# Minibinder Mutations Against the Response Regulator Rcp1

The target is response regulator rcp1, from Bacteroidota.

Target sequence: MNKNGAIVVVEDDIDDQEMFKDVFSELNYKNEIIFCSDGQQALNYLTATAAEPFIVFSDINMPNLNGIELRKQIHENENIRIKTIPYLFFTTSAEHDAVVEAYSKSIQGFFIKPSSYNDLKDVLKTIIEYWQKCESPIYVK

Starting minibinder, the first baseline: SEELREELQLAAEYLPMMALVLYKLSGSEKLKELHEEIAELVKNGEYEKAIEKMYEAVEHSDEEIKEYFMKSLKFLEEEINELMEEIKKEQ

Predicted complex (target, then binder):
Amino acid sequence: MNKNGAIVVVEDDIDDQEMFKDVFSELNYKNEIIFCSDGQQALNYLTATAAEPFIVFSDINMPNLNGIELRKQIHENENIRIKTIPYLFFTTSAEHDAVVEAYSKSIQGFFIKPSSYNDLKDVLKTIIEYWQKCESPIYVK
Amino acid sequence: SEELREELQLAAEYLPMMALVLYKLSGSEKLKELHEEIAELVKNGEYEKAIEKMYEAVEHSDEEIKEYFMKSLKFLEEEINELMEEIKKEQ
Repeated sequence: MNKNGAIVVVEDDIDDQEMFKDVFSELNYKNEIIFCSDGQQALNYLTATAAEPFIVFSDINMPNLNGIELRKQIHENENIRIKTIPYLFFTTSAEHDAVVEAYSKSIQGFFIKPSSYNDLKDVLKTIIEYWQKCESPIYVK
Repeated sequence: SEELREELQLAAEYLPMMALVLYKLSGSEKLKELHEEIAELVKNGEYEKAIEKMYEAVEHSDEEIKEYFMKSLKFLEEEINELMEEIKKEQ
């Protein structure tokens, strides 16, 4: 794991992107923060980047290439090291239950996207700092 | 294979992370204790016991978020069990 690598946020909603930007500005991590507006942009970034990212946060429901399909294509690509990177899905409501159920065997690290700024900040801070302190053998490899 | 074991370990690491998020959102001392127990169980490779404790943690959480965390935990449990079964087939 590259703990100094980019934090990648895959989010198509402009208002949600701005909330993420504001939260990361306040948290002031040294990591580069990369925003992708759809799954294809994210795939292009992840295949072209010279440095391994630290963590990926992805919306499930996106145009062009949804988050589940994105993770699947990355996982199947032998040249991308995303397999050893935390990949977390956010979703906005119970209304996506049908989408979650359709992709049930592919979802790990699934969270409800908090609607409040402070809750989003607390969740992101907790997740990022958990993985920053993680001493799992998979990250030493 | 080594790849399956790495996938299993990554999947299992989501258990203590989920418990830590639940604790931070609520401030519950019970959830703090459950997070610490889950983290130790995962560290020791006791994944079935860690999952049992994680269900207890989700049941202790607020009703408003319980349904969604329960679904996430159910999917995570299935993935961990499948990976453990695939590893057994290689042996």

Every structure and every binding effect described here is computed, not measured in an experiment.

1. Problem: Glu6 to Met, on the binder's helix 1, is combined with Tyr68 to Glu, on its helix 4. What happens to the modelled interface? Solution: It improves, and both mutations enter the baseline. Met6 touches the target's Thr84, where Glu6 met Ile138. Glu68 keeps Ile112 but gives up Ser93 and Ala94. An uncharged side chain may suit the mostly greasy surroundings of position 6, but the round cannot say which mutation helps.

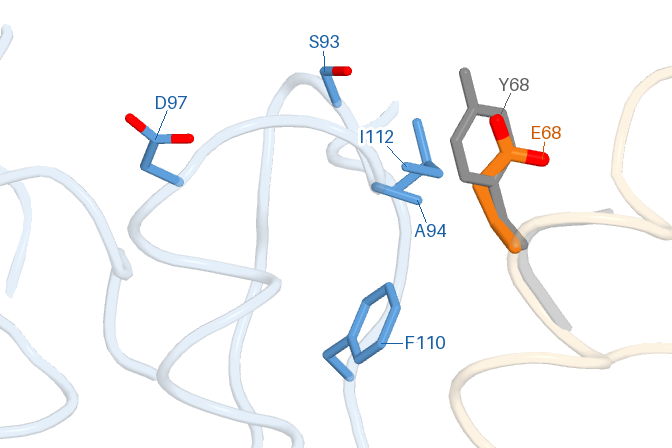
Tyr68 to Glu, with the old side chain gray, the new one orange and target residues, including Ser93, Ala94 and Ile112, blue. Dashes in these pictures mark polar contacts in a single prediction; some don't hold up in repeat predictions, and the text doesn't count them.

2. Problem: Val21 to Thr, on helix 1, is paired with Glu78 to Val, on helix 4. Is the pair expected to help or hurt? Solution: It is expected to hurt, so the baseline stays. Thr21 still packs against the target's Phe111 but loses Thr126. Position 78 has little at stake, since Glu78 only grazes Tyr103 and Val78 finds no lasting partner. Lys71 gains a salt bridge with Asp97, which does not rescue the pair. Threonine's added polarity probably suits Phe111 less well than valine does.

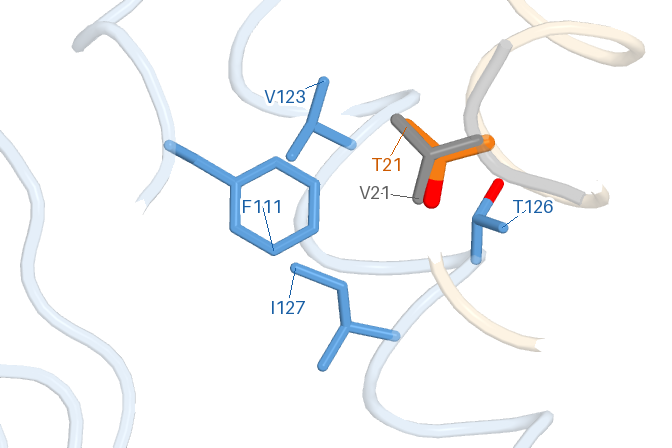
Val21 to Thr, near target residues Phe111, Val123, Thr126 and Ile127.

3. Problem: On helix 1, Leu10 to Lys is made together with neighboring Ala11 to Ile. How does the prediction respond? Solution: The modelled interface deteriorates badly, and the baseline is kept. Leu10 lies against the target's Thr84, Pro86, Trp131 and Tyr139; Lys10 reaches only Ile138. Ile11 packs on Gln108, which Ala11 hardly meets. The binder's Glu3 also loses its salt bridge with Lys83. A likely reason is that a charged lysine cannot replace leucine's greasy packing, though Ile11 may share the blame.

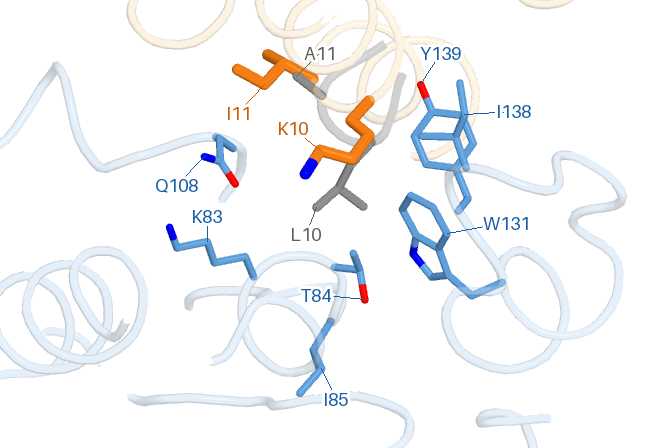
Leu10 to Lys and Ala11 to Ile, near target residues Thr84, Gln108, Trp131 and Ile138.

4. Problem: Lys71 to Pro and Ser72 to Ile are adjacent mutations on helix 4. Do they make a better partner for the target? Solution: No, the pair is expected to hurt and is not carried forward. The side chain of Ser72 hydrogen-bonds to the backbone of the target's Phe110; Ile72 still packs there but cannot form that bond, a plausible part of the cost. Lys71 and Pro71 both make only marginal contact. Glu68 gains hydrogen bonds to His96 and Ile112, without rescuing the design.

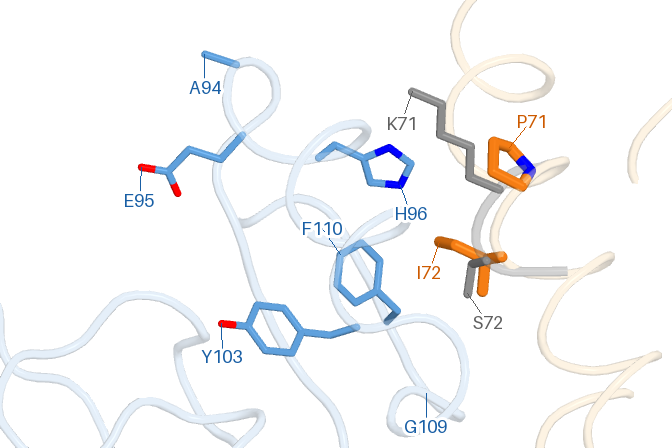
Lys71 to Pro and Ser72 to Ile, near target residues His96, Tyr103 and Phe110.

5. Problem: Pro16 to Met, on helix 1, accompanies Glu79 to His, on helix 4. Where does the prediction go? Solution: Far downhill, so both mutations are dropped. Yet Met16 packs on the target's Tyr130 just as Pro16 does, and neither side chain at position 79 does more than graze the target. The visible losses lie elsewhere: Glu3 no longer pairs with Lys83, Leu10 leaves Thr84, and Tyr14 trades its hydrogen bond to the backbone of Tyr87 for one to Phe110. The contacts at the mutated positions do not explain the size of the drop.

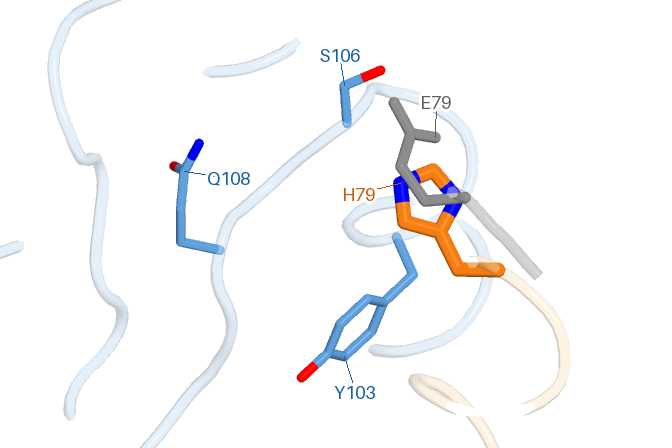
Glu79 to His, near target residues Tyr103, Ser106 and Gln108.

6. Problem: Met6 to Thr, on helix 1, is tested with Ser72 to Ile, on helix 4. Does the modelled interface gain? Solution: It deteriorates, and the baseline keeps Met6 and Ser72. Thr6 looks well placed, holding Thr84 while adding Ile138, Tyr139 and a hydrogen bond to the backbone of Ile138. Ile72 packs on His96 and Phe110 but again lacks serine's hydrogen bond to the backbone of Phe110, and Phe69 loses Phe111. The missing polar contact may matter, though the two mutations are not separated.

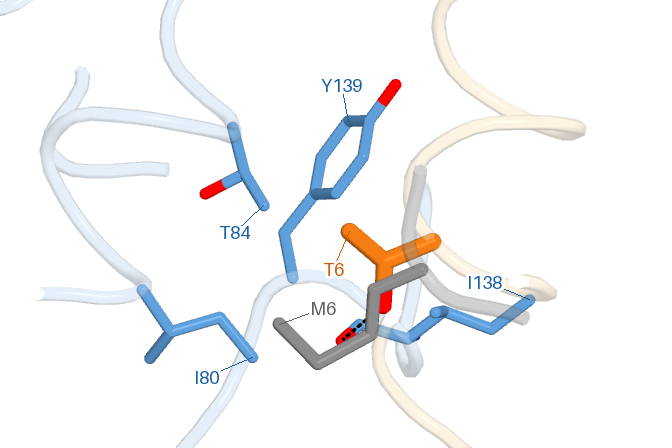
Met6 to Thr, near target residues Ile80, Thr84, Ile138 and Tyr139.

7. Problem: Lys24 to Arg, on helix 1, swaps one positively charged side chain for another. What changes? Solution: Essentially nothing; the modelled interface holds level and the baseline remains. Both side chains pack on the target's Thr126. Because charge and reach are similar, the two are probably interchangeable here.

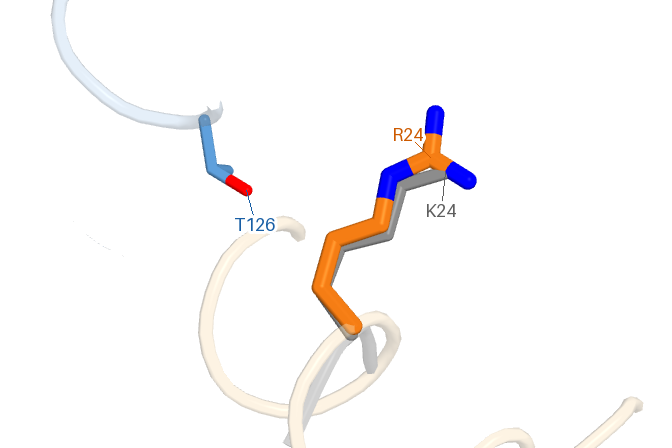
Lys24 to Arg, beside target residue Thr126.

8. Problem: Pro16 to Leu, on helix 1, is made alone. How does leucine fare? Solution: It is expected to hurt severely, so Pro16 stays in the baseline. Leu16 still packs on the target's Tyr130, so the local contact does not account for the fall. As with Met16, Glu3 loses Lys83 and Leu10 loses Thr84; here Ser72 also loses its hydrogen bond to Phe110. Both replacements are greasy and keep Tyr130, so lost greasiness is not the cause; the reason remains open.

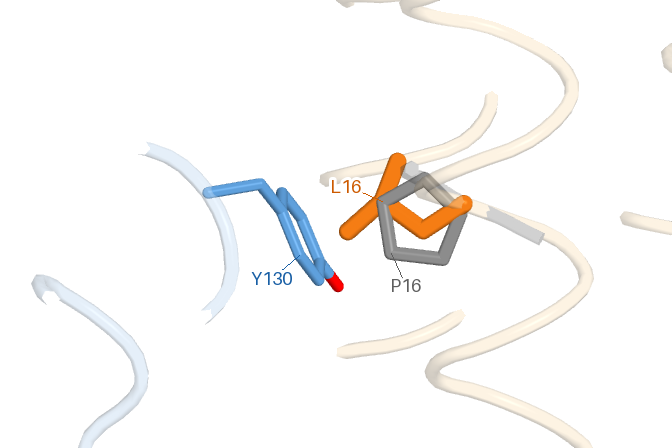
Pro16 to Leu, beside target residue Tyr130.

9. Problem: Leu10 to Lys returns, this time with Ala11 untouched. Is lysine acceptable on its own? Solution: The prediction still worsens, though less than when Ile11 came along, and Leu10 remains in the baseline. Lys10 hydrogen-bonds to the backbone of the target's Lys83 but gives up Thr84, Pro86, Trp131 and Tyr139. One polar contact probably does not repay that lost packing. Ile11 appears to add harm of its own in the earlier pair.

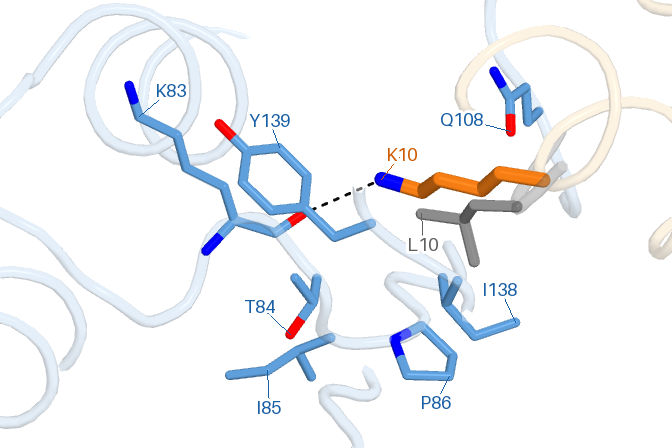
Leu10 to Lys, near target residues Lys83, Thr84, Pro86 and Tyr139.

10. Problem: Glu13 to Arg, on helix 1, reverses a charge. Which sign does the model prefer? Solution: The positive one: the modelled interface improves, and Arg13 joins the baseline. The backbone hydrogen bond to the target's Tyr130 survives, as does packing on Trp131 and Cys134. Glutamate's side-chain bond to Tyr130 goes, while arginine's side chain bonds to the backbone of Glu135 and packs on Ile138. A positive side chain plausibly sits more comfortably near acidic Glu135.

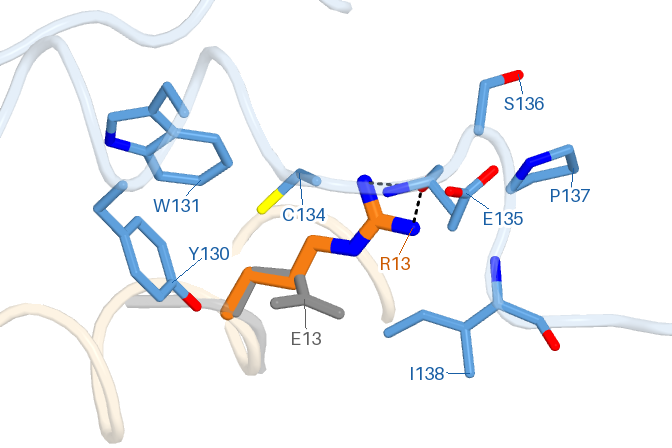
Glu13 to Arg, near target residues Tyr130, Trp131, Glu135 and Ile138.

11. Problem: Glu7 to Gln, on helix 1, removes a charge while barely altering size. Does the design notice? Solution: Hardly; the prediction is about even, and Glu7 stays. Glu7 only brushes the target's His75 and Gln108, and Gln7 only brushes His75. With so little contact at stake, a small effect is unsurprising.

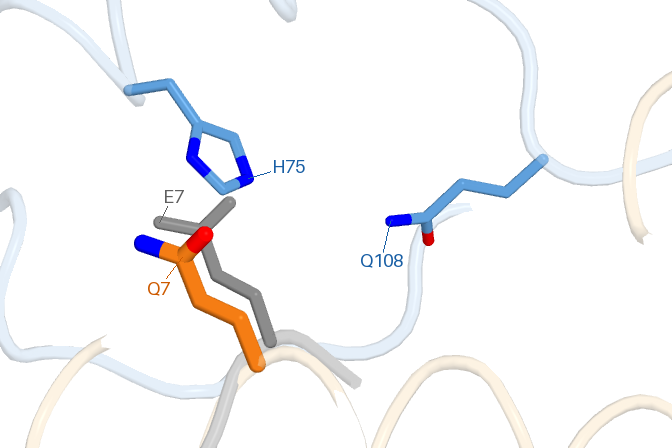
Glu7 to Gln, near target residues His75 and Gln108.

12. Problem: Leu20 to Val, on helix 1, trims a greasy side chain. What is the predicted effect? Solution: No clear change, so the baseline keeps Leu20. Val20 still packs on the target's Thr126 but no longer reaches Tyr130, as its smaller size would suggest. Met6 gains contact with Ile80 and Thr84, and Val21 with Ile127, which may offset the loss.

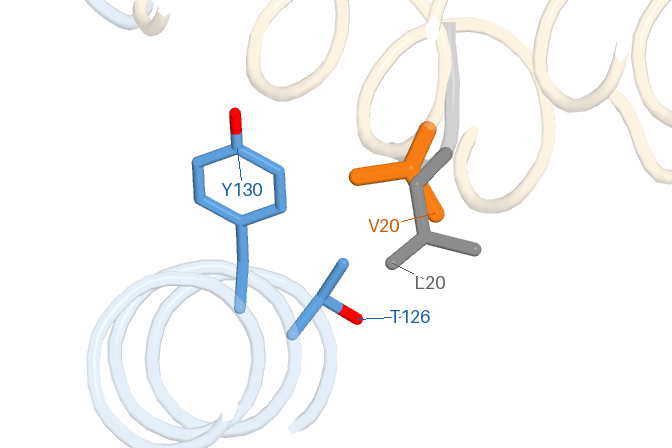
Leu20 to Val, near target residues Thr126 and Tyr130.

13. Problem: Leu10 to His, on helix 1, is joined by Glu67 to Tyr, on helix 4. Do these two aromatic side chains help? Solution: The modelled interface improves, and both enter the baseline. His10 keeps Leu10's packing on the target's Thr84 and Trp131, adds Pro86, and hydrogen-bonds to the backbone of Thr84. Tyr67 packs on and hydrogen-bonds to Asp97, where Glu67 has no steady contact. Aromatic groups that can also hydrogen-bond seem to suit both sites, but the gain cannot be divided between them.

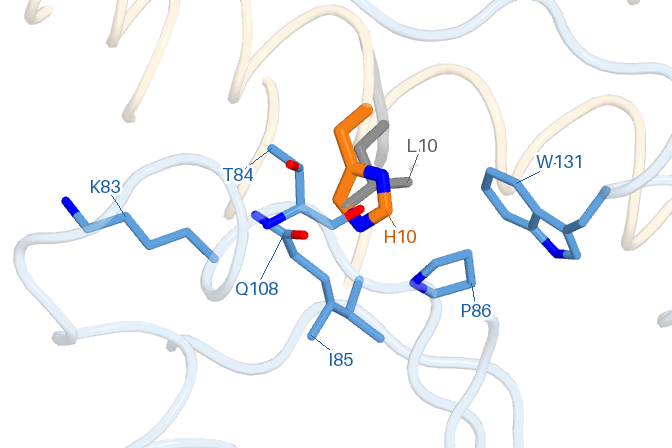
Leu10 to His, near target residues Thr84, Pro86 and Trp131.

14. Problem: Tyr14 to Gln, on helix 1, is coupled with Glu79 to Asp, on helix 4. What is the verdict? Solution: The pair is expected to hurt badly, and the baseline is unchanged. Tyr14 hydrogen-bonds to the backbone of the target's Tyr87 and packs on Gly109 and Trp131; Gln14 keeps Trp131 and gains Gln108, but loses the rest. The shorter Asp79 gives up Glu79's hydrogen bond to Gln108. Losing tyrosine's aromatic ring is a likely cost, though the pair leaves the shares unsettled.

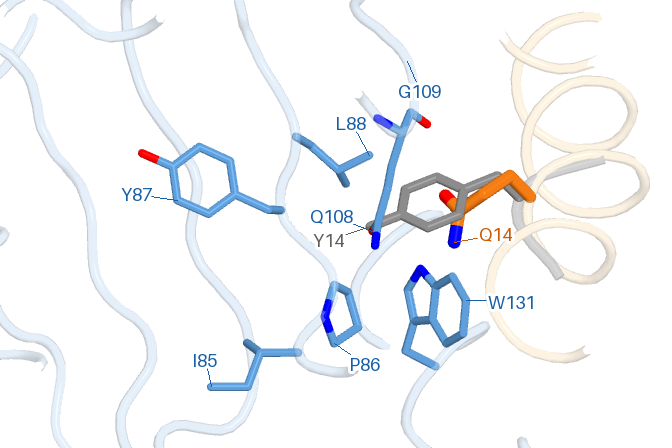
Tyr14 to Gln, near target residues Tyr87, Gln108, Gly109 and Trp131.

15. Problem: Glu79 to Arg, on helix 4, reverses the charge at this position. How much does it matter? Solution: Very little; the prediction stays level, and Glu79 is retained. Arg79 merely skims the target's His75, Lys105 and Gln108, losing glutamate's hydrogen bond to Gln108. Tyr67 also loses Asp97, and Lys71 its salt bridge with Glu101. These losses would suggest a decline, so the contacts do not explain the tie.

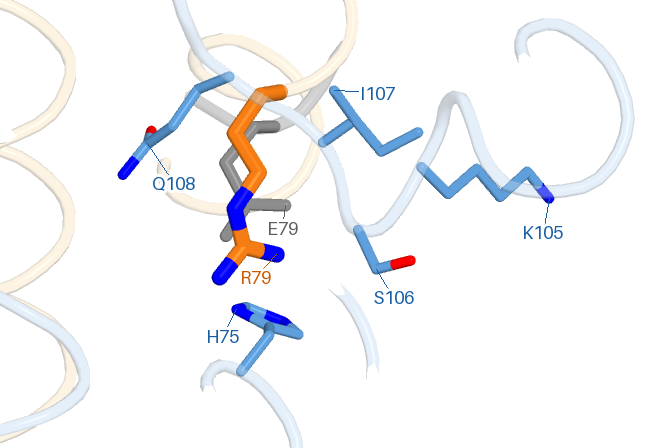
Glu79 to Arg, near target residues His75, Lys105 and Gln108.

16. Problem: Glu7 to Gln, on helix 1, is combined with Phe75 to Ala, on helix 4. Can the interface absorb both? Solution: Apparently so: no clear change is predicted, and the baseline stands. Gln7 still packs on the target's Ile80 but loses glutamate's salt bridge with Lys83. Ala75 is too small to keep Phe75's packing on Val100, Ser104 and Phe111. Ser72 loses a hydrogen bond to Phe111 as well. Why these losses cost so little is not evident from the contacts.

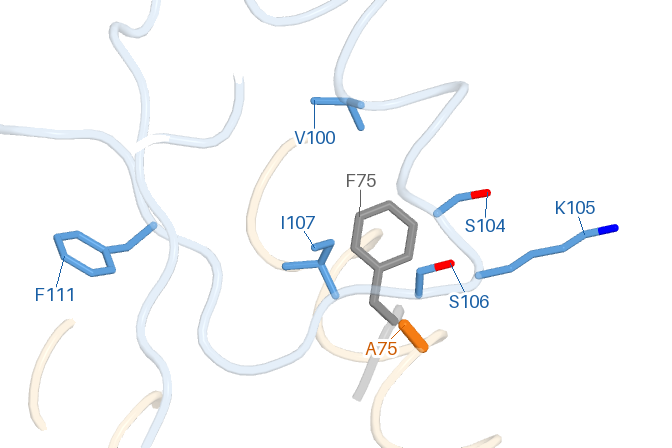
Phe75 to Ala, near target residues Val100, Ser104 and Phe111.

The overall best design carries Glu6 to Met, Leu10 to His, Glu13 to Arg, Glu67 to Tyr and Tyr68 to Glu, and its modelled interface is far better than the starting one.

Final design: SEELRMELQHAARYLPMMALVLYKLSGSEKLKELHEEIAELVKNGEYEKAIEKMYEAVEHSDEEIKYEFMKSLKFLEEEINELMEEIKKEQ

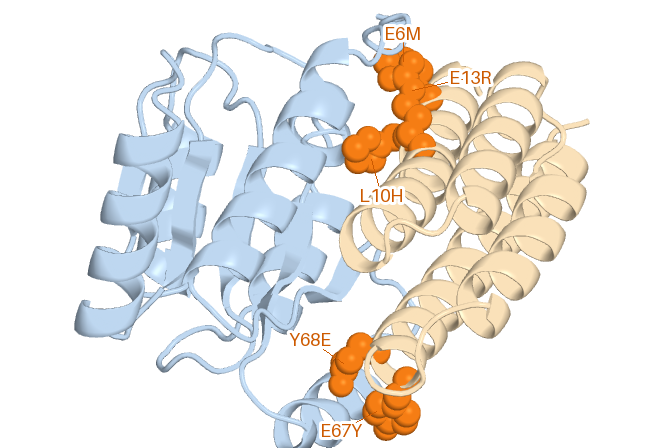
The whole final complex, with the target pale blue, the binder pale orange and the side chains that differ from the start shown as orange spheres.

What does this target want from a binder? The predictions favor a helix 1 that carries most of the interface, lying along Thr84, Pro86, Tyr130 and Trp131. Position 13 gives the clearest lesson: arginine beats glutamate beside Glu135. Position 10 favors packing on Thr84 and Trp131, so lysine is best avoided; histidine looks good, though it was tested only alongside Tyr67. Proline should stay at 16, since methionine and leucine both coincide with large predicted losses. Tyrosine at 14, valine at 21 and methionine at 6 are sensible choices, but the evidence for each comes from paired mutations.

On helix 4, serine at 72 is worth keeping for its hydrogen bond to the target's backbone, and tyrosine at 67 for its contact with Asp97, again with the doubt that pairs bring. Glu68 arrived in a favorable pair, yet it sits near the like-charged Asp97, so its own value is uncertain. Positions 7, 20, 24, 75 and 79 tolerate at least some of the changes tried, which makes them the freer places to vary.